Antibody substitutions at a conjugal transfer protein interface

The starting antibody Fv covered an aromatic, positively charged surface of its target, a conjugal transfer protein. Two tryptophans and a tyrosine offered rings to pack against, and two lysines paired with acidic antibody side chains.

Target sequence: MCTERLQTPVIQRNNMIVNGWYYCPAGHKTGQRIEKNSNIENTPIWCKHCKKAYYPVIKDGKIKEITK

Starting Fv: VH: QVQLVQSGSELKKPGASVKVSCKASEYTFTDSDINWVKQAPGQGFEWMGWVDTVLGKPTYAQGFTGRFVFSLDTSVSTAYLQISSLKAEDTATYYCANEGESYIDYWGQGTTVTVSS VL: DVVMTQTPPSLPVNPGEPASISCRSSQSLPEFMGIYFLHWYLQKPGQSPQLLIYKASNRASGVPDRFSGSGSGTDFTLKISWVEAEDVGVYFCSQDASLPETFGGGTKLEIK

All structures and binding effects described here were predicted by computation, not measured in a laboratory. Antibody residues carry H: for the heavy chain or L: for the light chain and are numbered sequentially along each; target residues have no prefix. Each mutant was compared with its parent, the best design at that point.

1. Let's talk about H:V54T with L:F37Y. The pair made little difference to predicted binding. In CDR-H2, H:Val54 had rested against Asn19, whereas threonine hydrogen-bonded to Lys29. In CDR-L1, L:Tyr37 lost the phenylalanine's contact with Trp46. The new bond may have offset the lost packing, and the parent was kept.

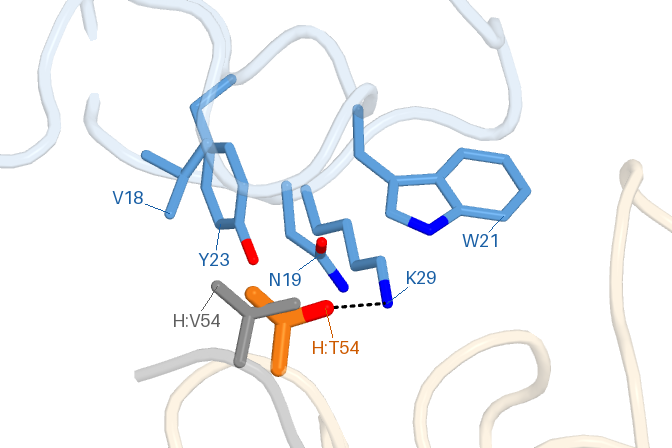
H:V54T, with the old side chain in gray, the new in orange, and target residues including Asn19 and Lys29 in blue. Each close-up shows one of several predicted models, with close polar atoms joined by dashes; the description keeps to bonds found in a majority of the models.

2. For the H:L55I and L:P30F mutant, predicted affinity held steady. H:Ile55 kept the leucine's contacts with Arg13 and Tyr23 but lost Ile11, while L:Phe30 lay against Trp46 as proline had. Both sites appeared to accept another hydrophobic shape, but neither substitution was adopted.

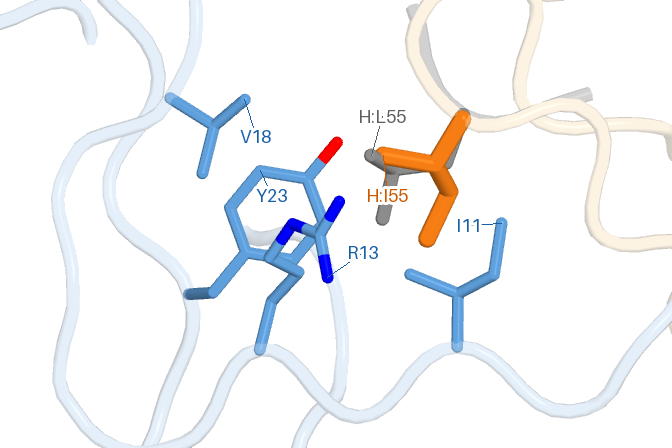
H:L55I beside target Ile11, Arg13, Val18 and Tyr23.

3. The entry combining H:L55I, L:P30F, L:E31S and L:L99E was unfavorable for predicted binding and was dropped. H:Ile55 retained only Tyr23, L:Phe30 left Trp46, and neither residue at L:31 made a lasting contact. In CDR-L3, L:Glu99 hydrogen-bonded to His49 but lost the leucine's packing there and its backbone bond with Lys48. Since the first two substitutions had been tolerated together, the charge at L:99 was the likeliest cause, though it was not tested alone.

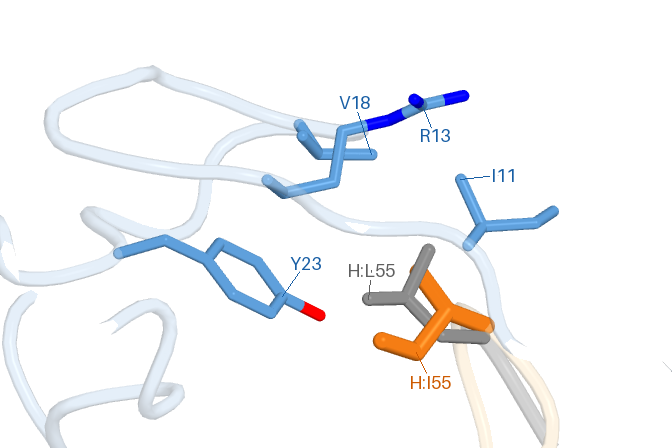
H:L55I with target Ile11, Arg13, Val18 and Tyr23.

4. Let's talk about H:W50Q, H:P58I, L:M33F and L:A97F. Together they helped predicted binding, and this mutant became the parent. Neither heavy-chain position had held a stable contact before. Now H:Gln50 hydrogen-bonded to His49, and H:Ile58 lay against Gln7 and paired backbones with Arg5, while nearby H:Gly56 paired with Gln7. Proline lacks an amide hydrogen, so replacing it may have let CDR-H2 bond along the target's N-terminal strand. L:Phe33 packed against Pro44, which methionine had only grazed, and L:Phe97 added packing to an existing backbone bond with Trp46. The salt bridges from H:Asp52 to Lys29 and L:Asp96 to Lys48 were lost. No single substitution could be credited.

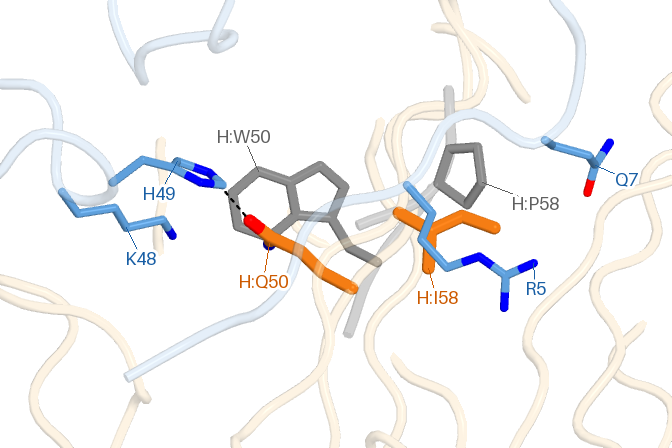
H:P58I and H:W50Q with target Arg5, Gln7, Lys48 and His49.

5. For the H:D33W, H:S102E, L:F97I and L:P100W mutant, predicted affinity declined sharply, and the parent stayed. In CDR-H1, H:Trp33 replaced a salt bridge to Lys29 with packing against Lys29, Thr30, Gly31 and Lys48. In CDR-H3, H:Glu102 bonded to Gly31 instead of Lys48. L:Trp100 lost the proline's contact with Cys2, while L:Ile97 preserved the Trp46 contacts. Two bulky tryptophans may have distorted the fit, but their effects were not separated from the rest.

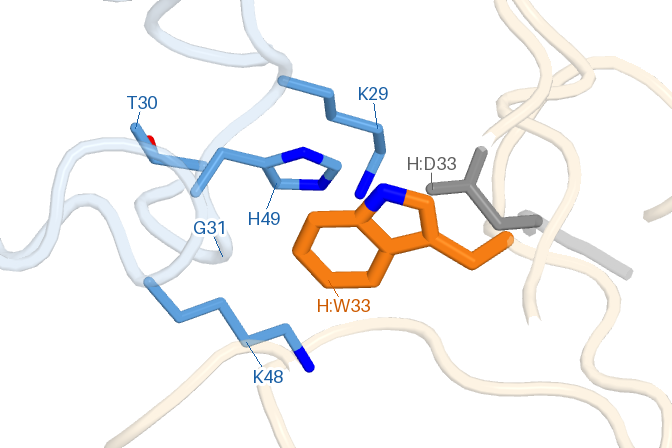
H:D33W among target Lys29, Thr30, Gly31 and Lys48.

6. The entry pairing H:E101T with L:F97A was neutral for predicted binding and was not kept. H:Thr101 met Trp21 as glutamate had. L:Ala97 stopped packing against Trp46 but retained its backbone bond, suggesting that the phenyl ring was dispensable. The bond from H:Gln50 to His49 also disappeared, though the return of the H:Asp52 salt bridge to Lys29 may have compensated.

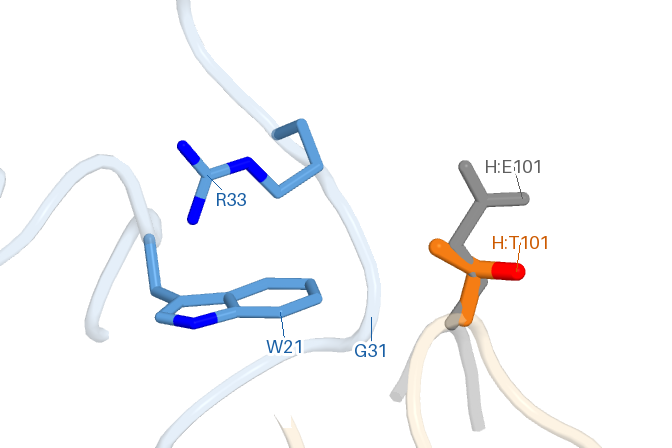
H:E101T near target Trp21, Gly31 and Arg33.

7. Let's talk about H:L55K, L:F32V, L:D96E and L:E101D. They hurt predicted binding severely and were discarded. H:Lys55 stayed on Tyr23 but traded packing against Arg13 for a bond to its backbone. L:Val32 still touched Pro44 and Trp46, L:Glu96 gained a salt bridge to Lys48, and L:Asp101 kept one. These contacts did not readily explain so large a drop. A positive charge beside Arg13 and a smaller side chain over Trp46 were plausible costs.

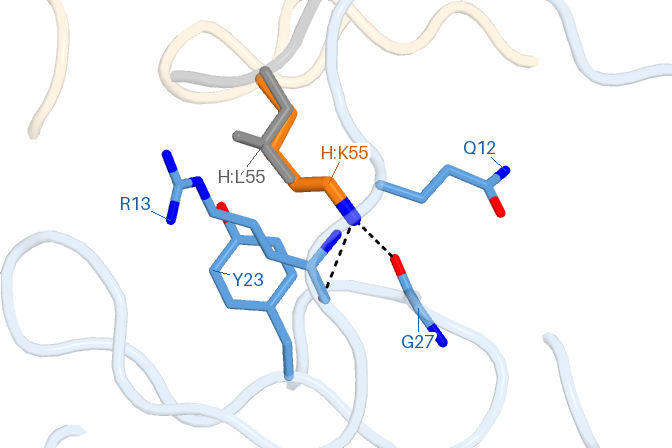
H:L55K with target Gln12, Arg13, Tyr23 and Gly27.

8. For the H:S32E and H:G100M mutant, computed affinity stayed about level. H:32 only brushed Lys29 as either residue, and H:Met100 lost the glycine's faint contact with Trp21. Neither larger side chain engaged the target firmly, which probably explained the result. The parent was unchanged.

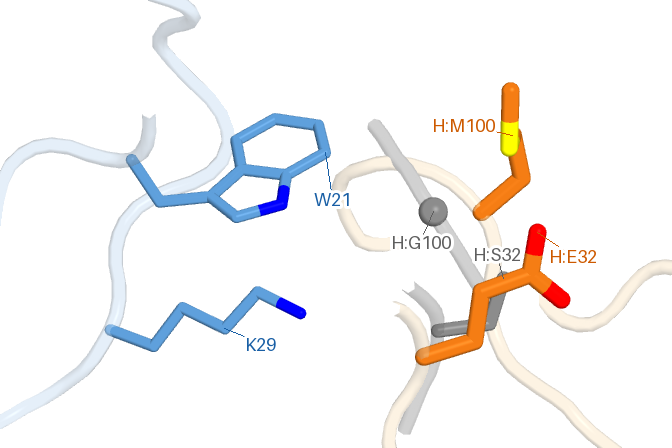
H:S32E and H:G100M near target Trp21 and Lys29.

9. The entry with H:D31Q and H:K57H had a neutral effect on modelled binding and was set aside. H:Gln31 turned marginal contacts into hydrogen bonds with Asn19 and Trp21. H:His57 kept the lysine's packing against Leu6 and His28 but lost its salt bridge to Glu4 and its bond to Ala26. Gains in one loop may have balanced losses in the other.

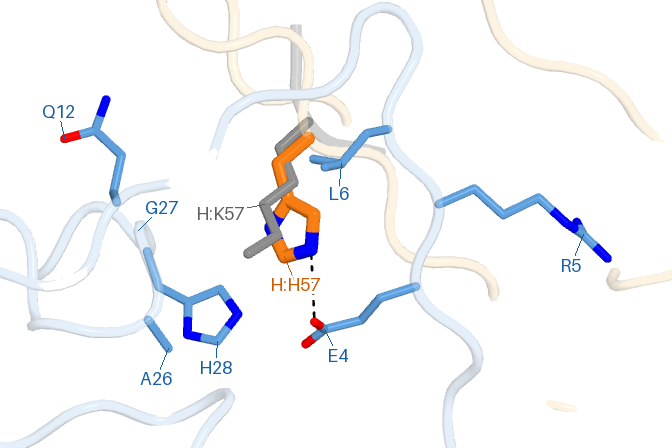
H:K57H with target Glu4, Leu6, Ala26 and His28.

10. Let's talk about H:D31S and H:G56S. They left predicted binding essentially unchanged, so the parent remained. H:Ser31 gained a backbone bond to Trp21, and H:Ser56 preserved the glycine's pairing with Gln7, which evidently did not require glycine. The H:Asp33 salt bridge to Lys29 vanished with no apparent net cost.

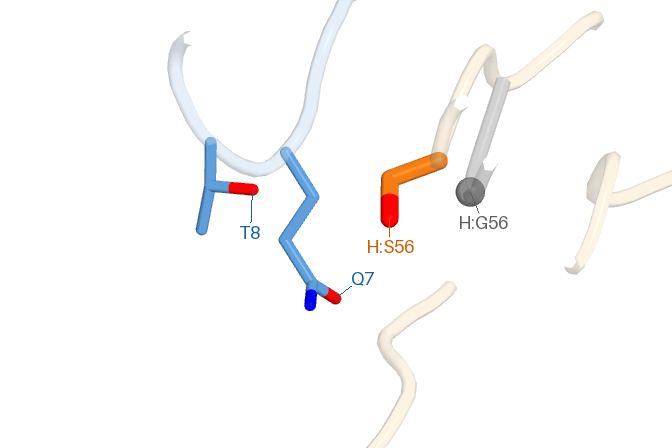
H:G56S beside target Gln7 and Thr8.

11. For the H:K57R and L:F37V mutant, expected affinity held steady, and neither substitution was retained. H:Arg57, still long and cationic, maintained the Glu4 salt bridge and the packing against Leu6 and His28. The shorter L:Val37 no longer reached Trp46, a loss perhaps offset by a renewed salt bridge from L:Asp96 to Lys48.

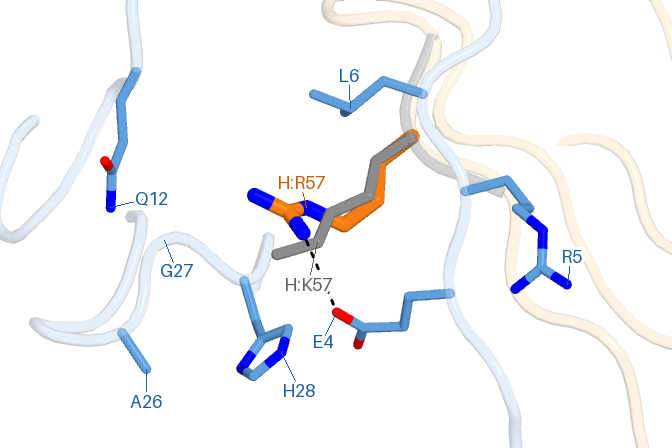
H:K57R with target Glu4, Leu6, Ala26 and His28.

12. The entry comprising H:V54I, H:K57V, H:G100S and L:L99M was neutral for predicted binding and went no further. H:Ile54 extended its packing from Asn19 to Val18 and Trp21, whereas H:Val57 surrendered nearly all the lysine's contacts. H:Ser100 found no stable partner. L:Met99 reproduced the leucine's interactions with Lys48 and His49 and added a backbone bond to Lys51. These additions may have masked a cost at H:57.

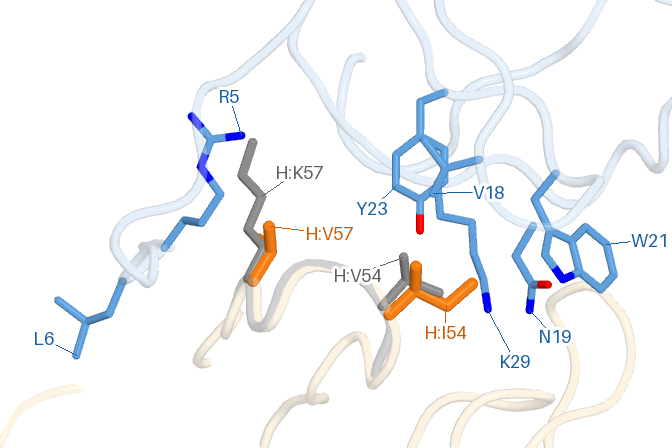
H:K57V and H:V54I with target Arg5, Leu6, Val18, Asn19 and Trp21.

13. Let's talk about H:G56T and H:I58A. They did not appreciably change modelled binding, and the parent stood. Both backbone pairings, with Gln7 and Arg5, survived, and H:Thr56 took over the Gln7 packing that H:Ala58 gave up. This suggested that the main chain here mattered more than the isoleucine side chain.

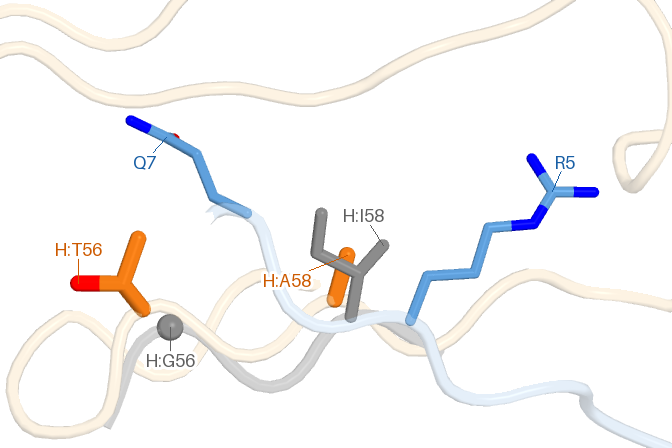
H:I58A and H:G56T alongside target Arg5 and Gln7.

14. For the H:D33N and H:G100N mutant, predicted affinity improved, making it the new parent. The direct contacts did not explain this: H:Asn33 gave up the salt bridge and only grazed Lys29, and H:Asn100 held no contact where glycine had brushed Trp21. Elsewhere, backbone bonds formed from H:Asp31 to Trp21 and from H:Glu101 to Lys29. The loops may have settled more favorably, but neither substitution was tested alone.

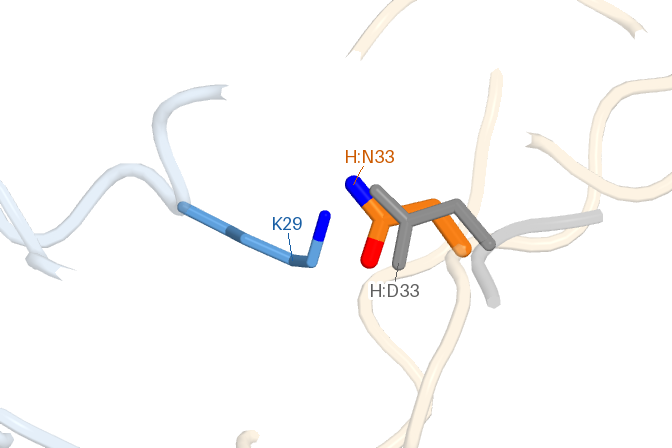
H:D33N beside target Lys29.

15. The entry combining H:I58V, H:E101I, L:F32E and L:L99V was unfavorable for predicted binding and was rejected. H:Val58 kept its Arg5 pairing but lost Gln7, and H:Ile101 lost both Trp21 and the bond to Lys29. L:Glu32 left Trp46 and scarcely reached Pro44, while L:Val99 kept the leucine's contacts and added Cys2. Weaker packing against both tryptophans was a plausible cause, with a carboxylate being a poor stand-in for the ring at L:32.

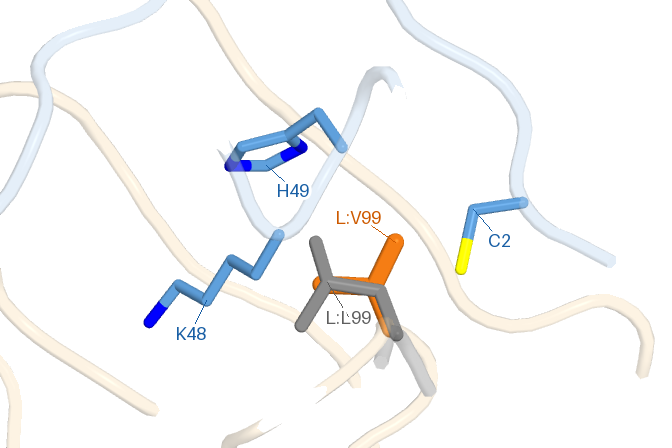
L:L99V with target Cys2, Lys48 and His49.

The best design was mutant 14, which carried H:D33N, H:W50Q, H:P58I, H:G100N, L:M33F and L:A97F. Its predicted binding was far better than that of the starting Fv, and its interface was modelled with moderate confidence.

Final Fv: VH: QVQLVQSGSELKKPGASVKVSCKASEYTFTDSNINWVKQAPGQGFEWMGQVDTVLGKITYAQGFTGRFVFSLDTSVSTAYLQISSLKAEDTATYYCANENESYIDYWGQGTTVTVSS VL: DVVMTQTPPSLPVNPGEPASISCRSSQSLPEFFGIYFLHWYLQKPGQSPQLLIYKASNRASGVPDRFSGSGSGTDFTLKISWVEAEDVGVYFCSQDFSLPETFGGGTKLEIK

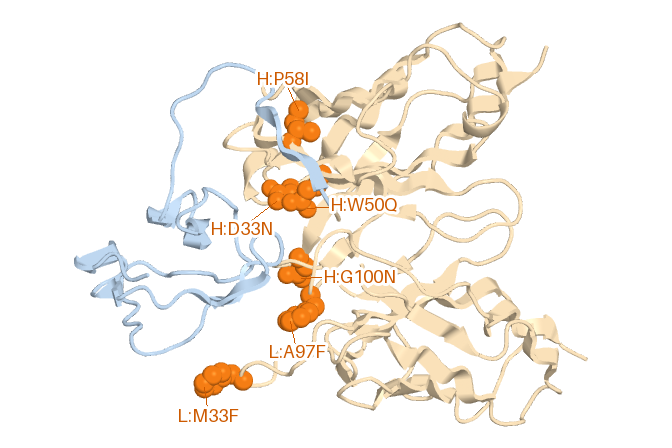
The final complex, with the target in pale blue, the antibody in pale orange, and side chains that differ from the start as orange spheres.

The predictions favored a binder that paired its backbone with the target's N-terminal stretch, through H:56, H:58, H:Tyr60 and H:Gln62. Isoleucine and alanine both supported pairing at H:58, whereas proline did not. They also favored nonpolar side chains at three sites: leucine or isoleucine at H:55 against Arg13 and Tyr23, phenylalanine at L:32 over Pro44 and Trp46, and leucine or methionine at L:99 beside Lys48 and His49. In the best design, H:Glu99 and L:Glu101 paired with Lys48, while H:Lys57 reached Glu4 from a more tolerant position. Asparagines at H:33 and H:100 were favored together, and a salt bridge to Lys29 appeared unnecessary. The changes to avoid, all inferred from mutants with several substitutions, were charges at H:55, L:32 or L:99 and tryptophan at H:33 or L:100.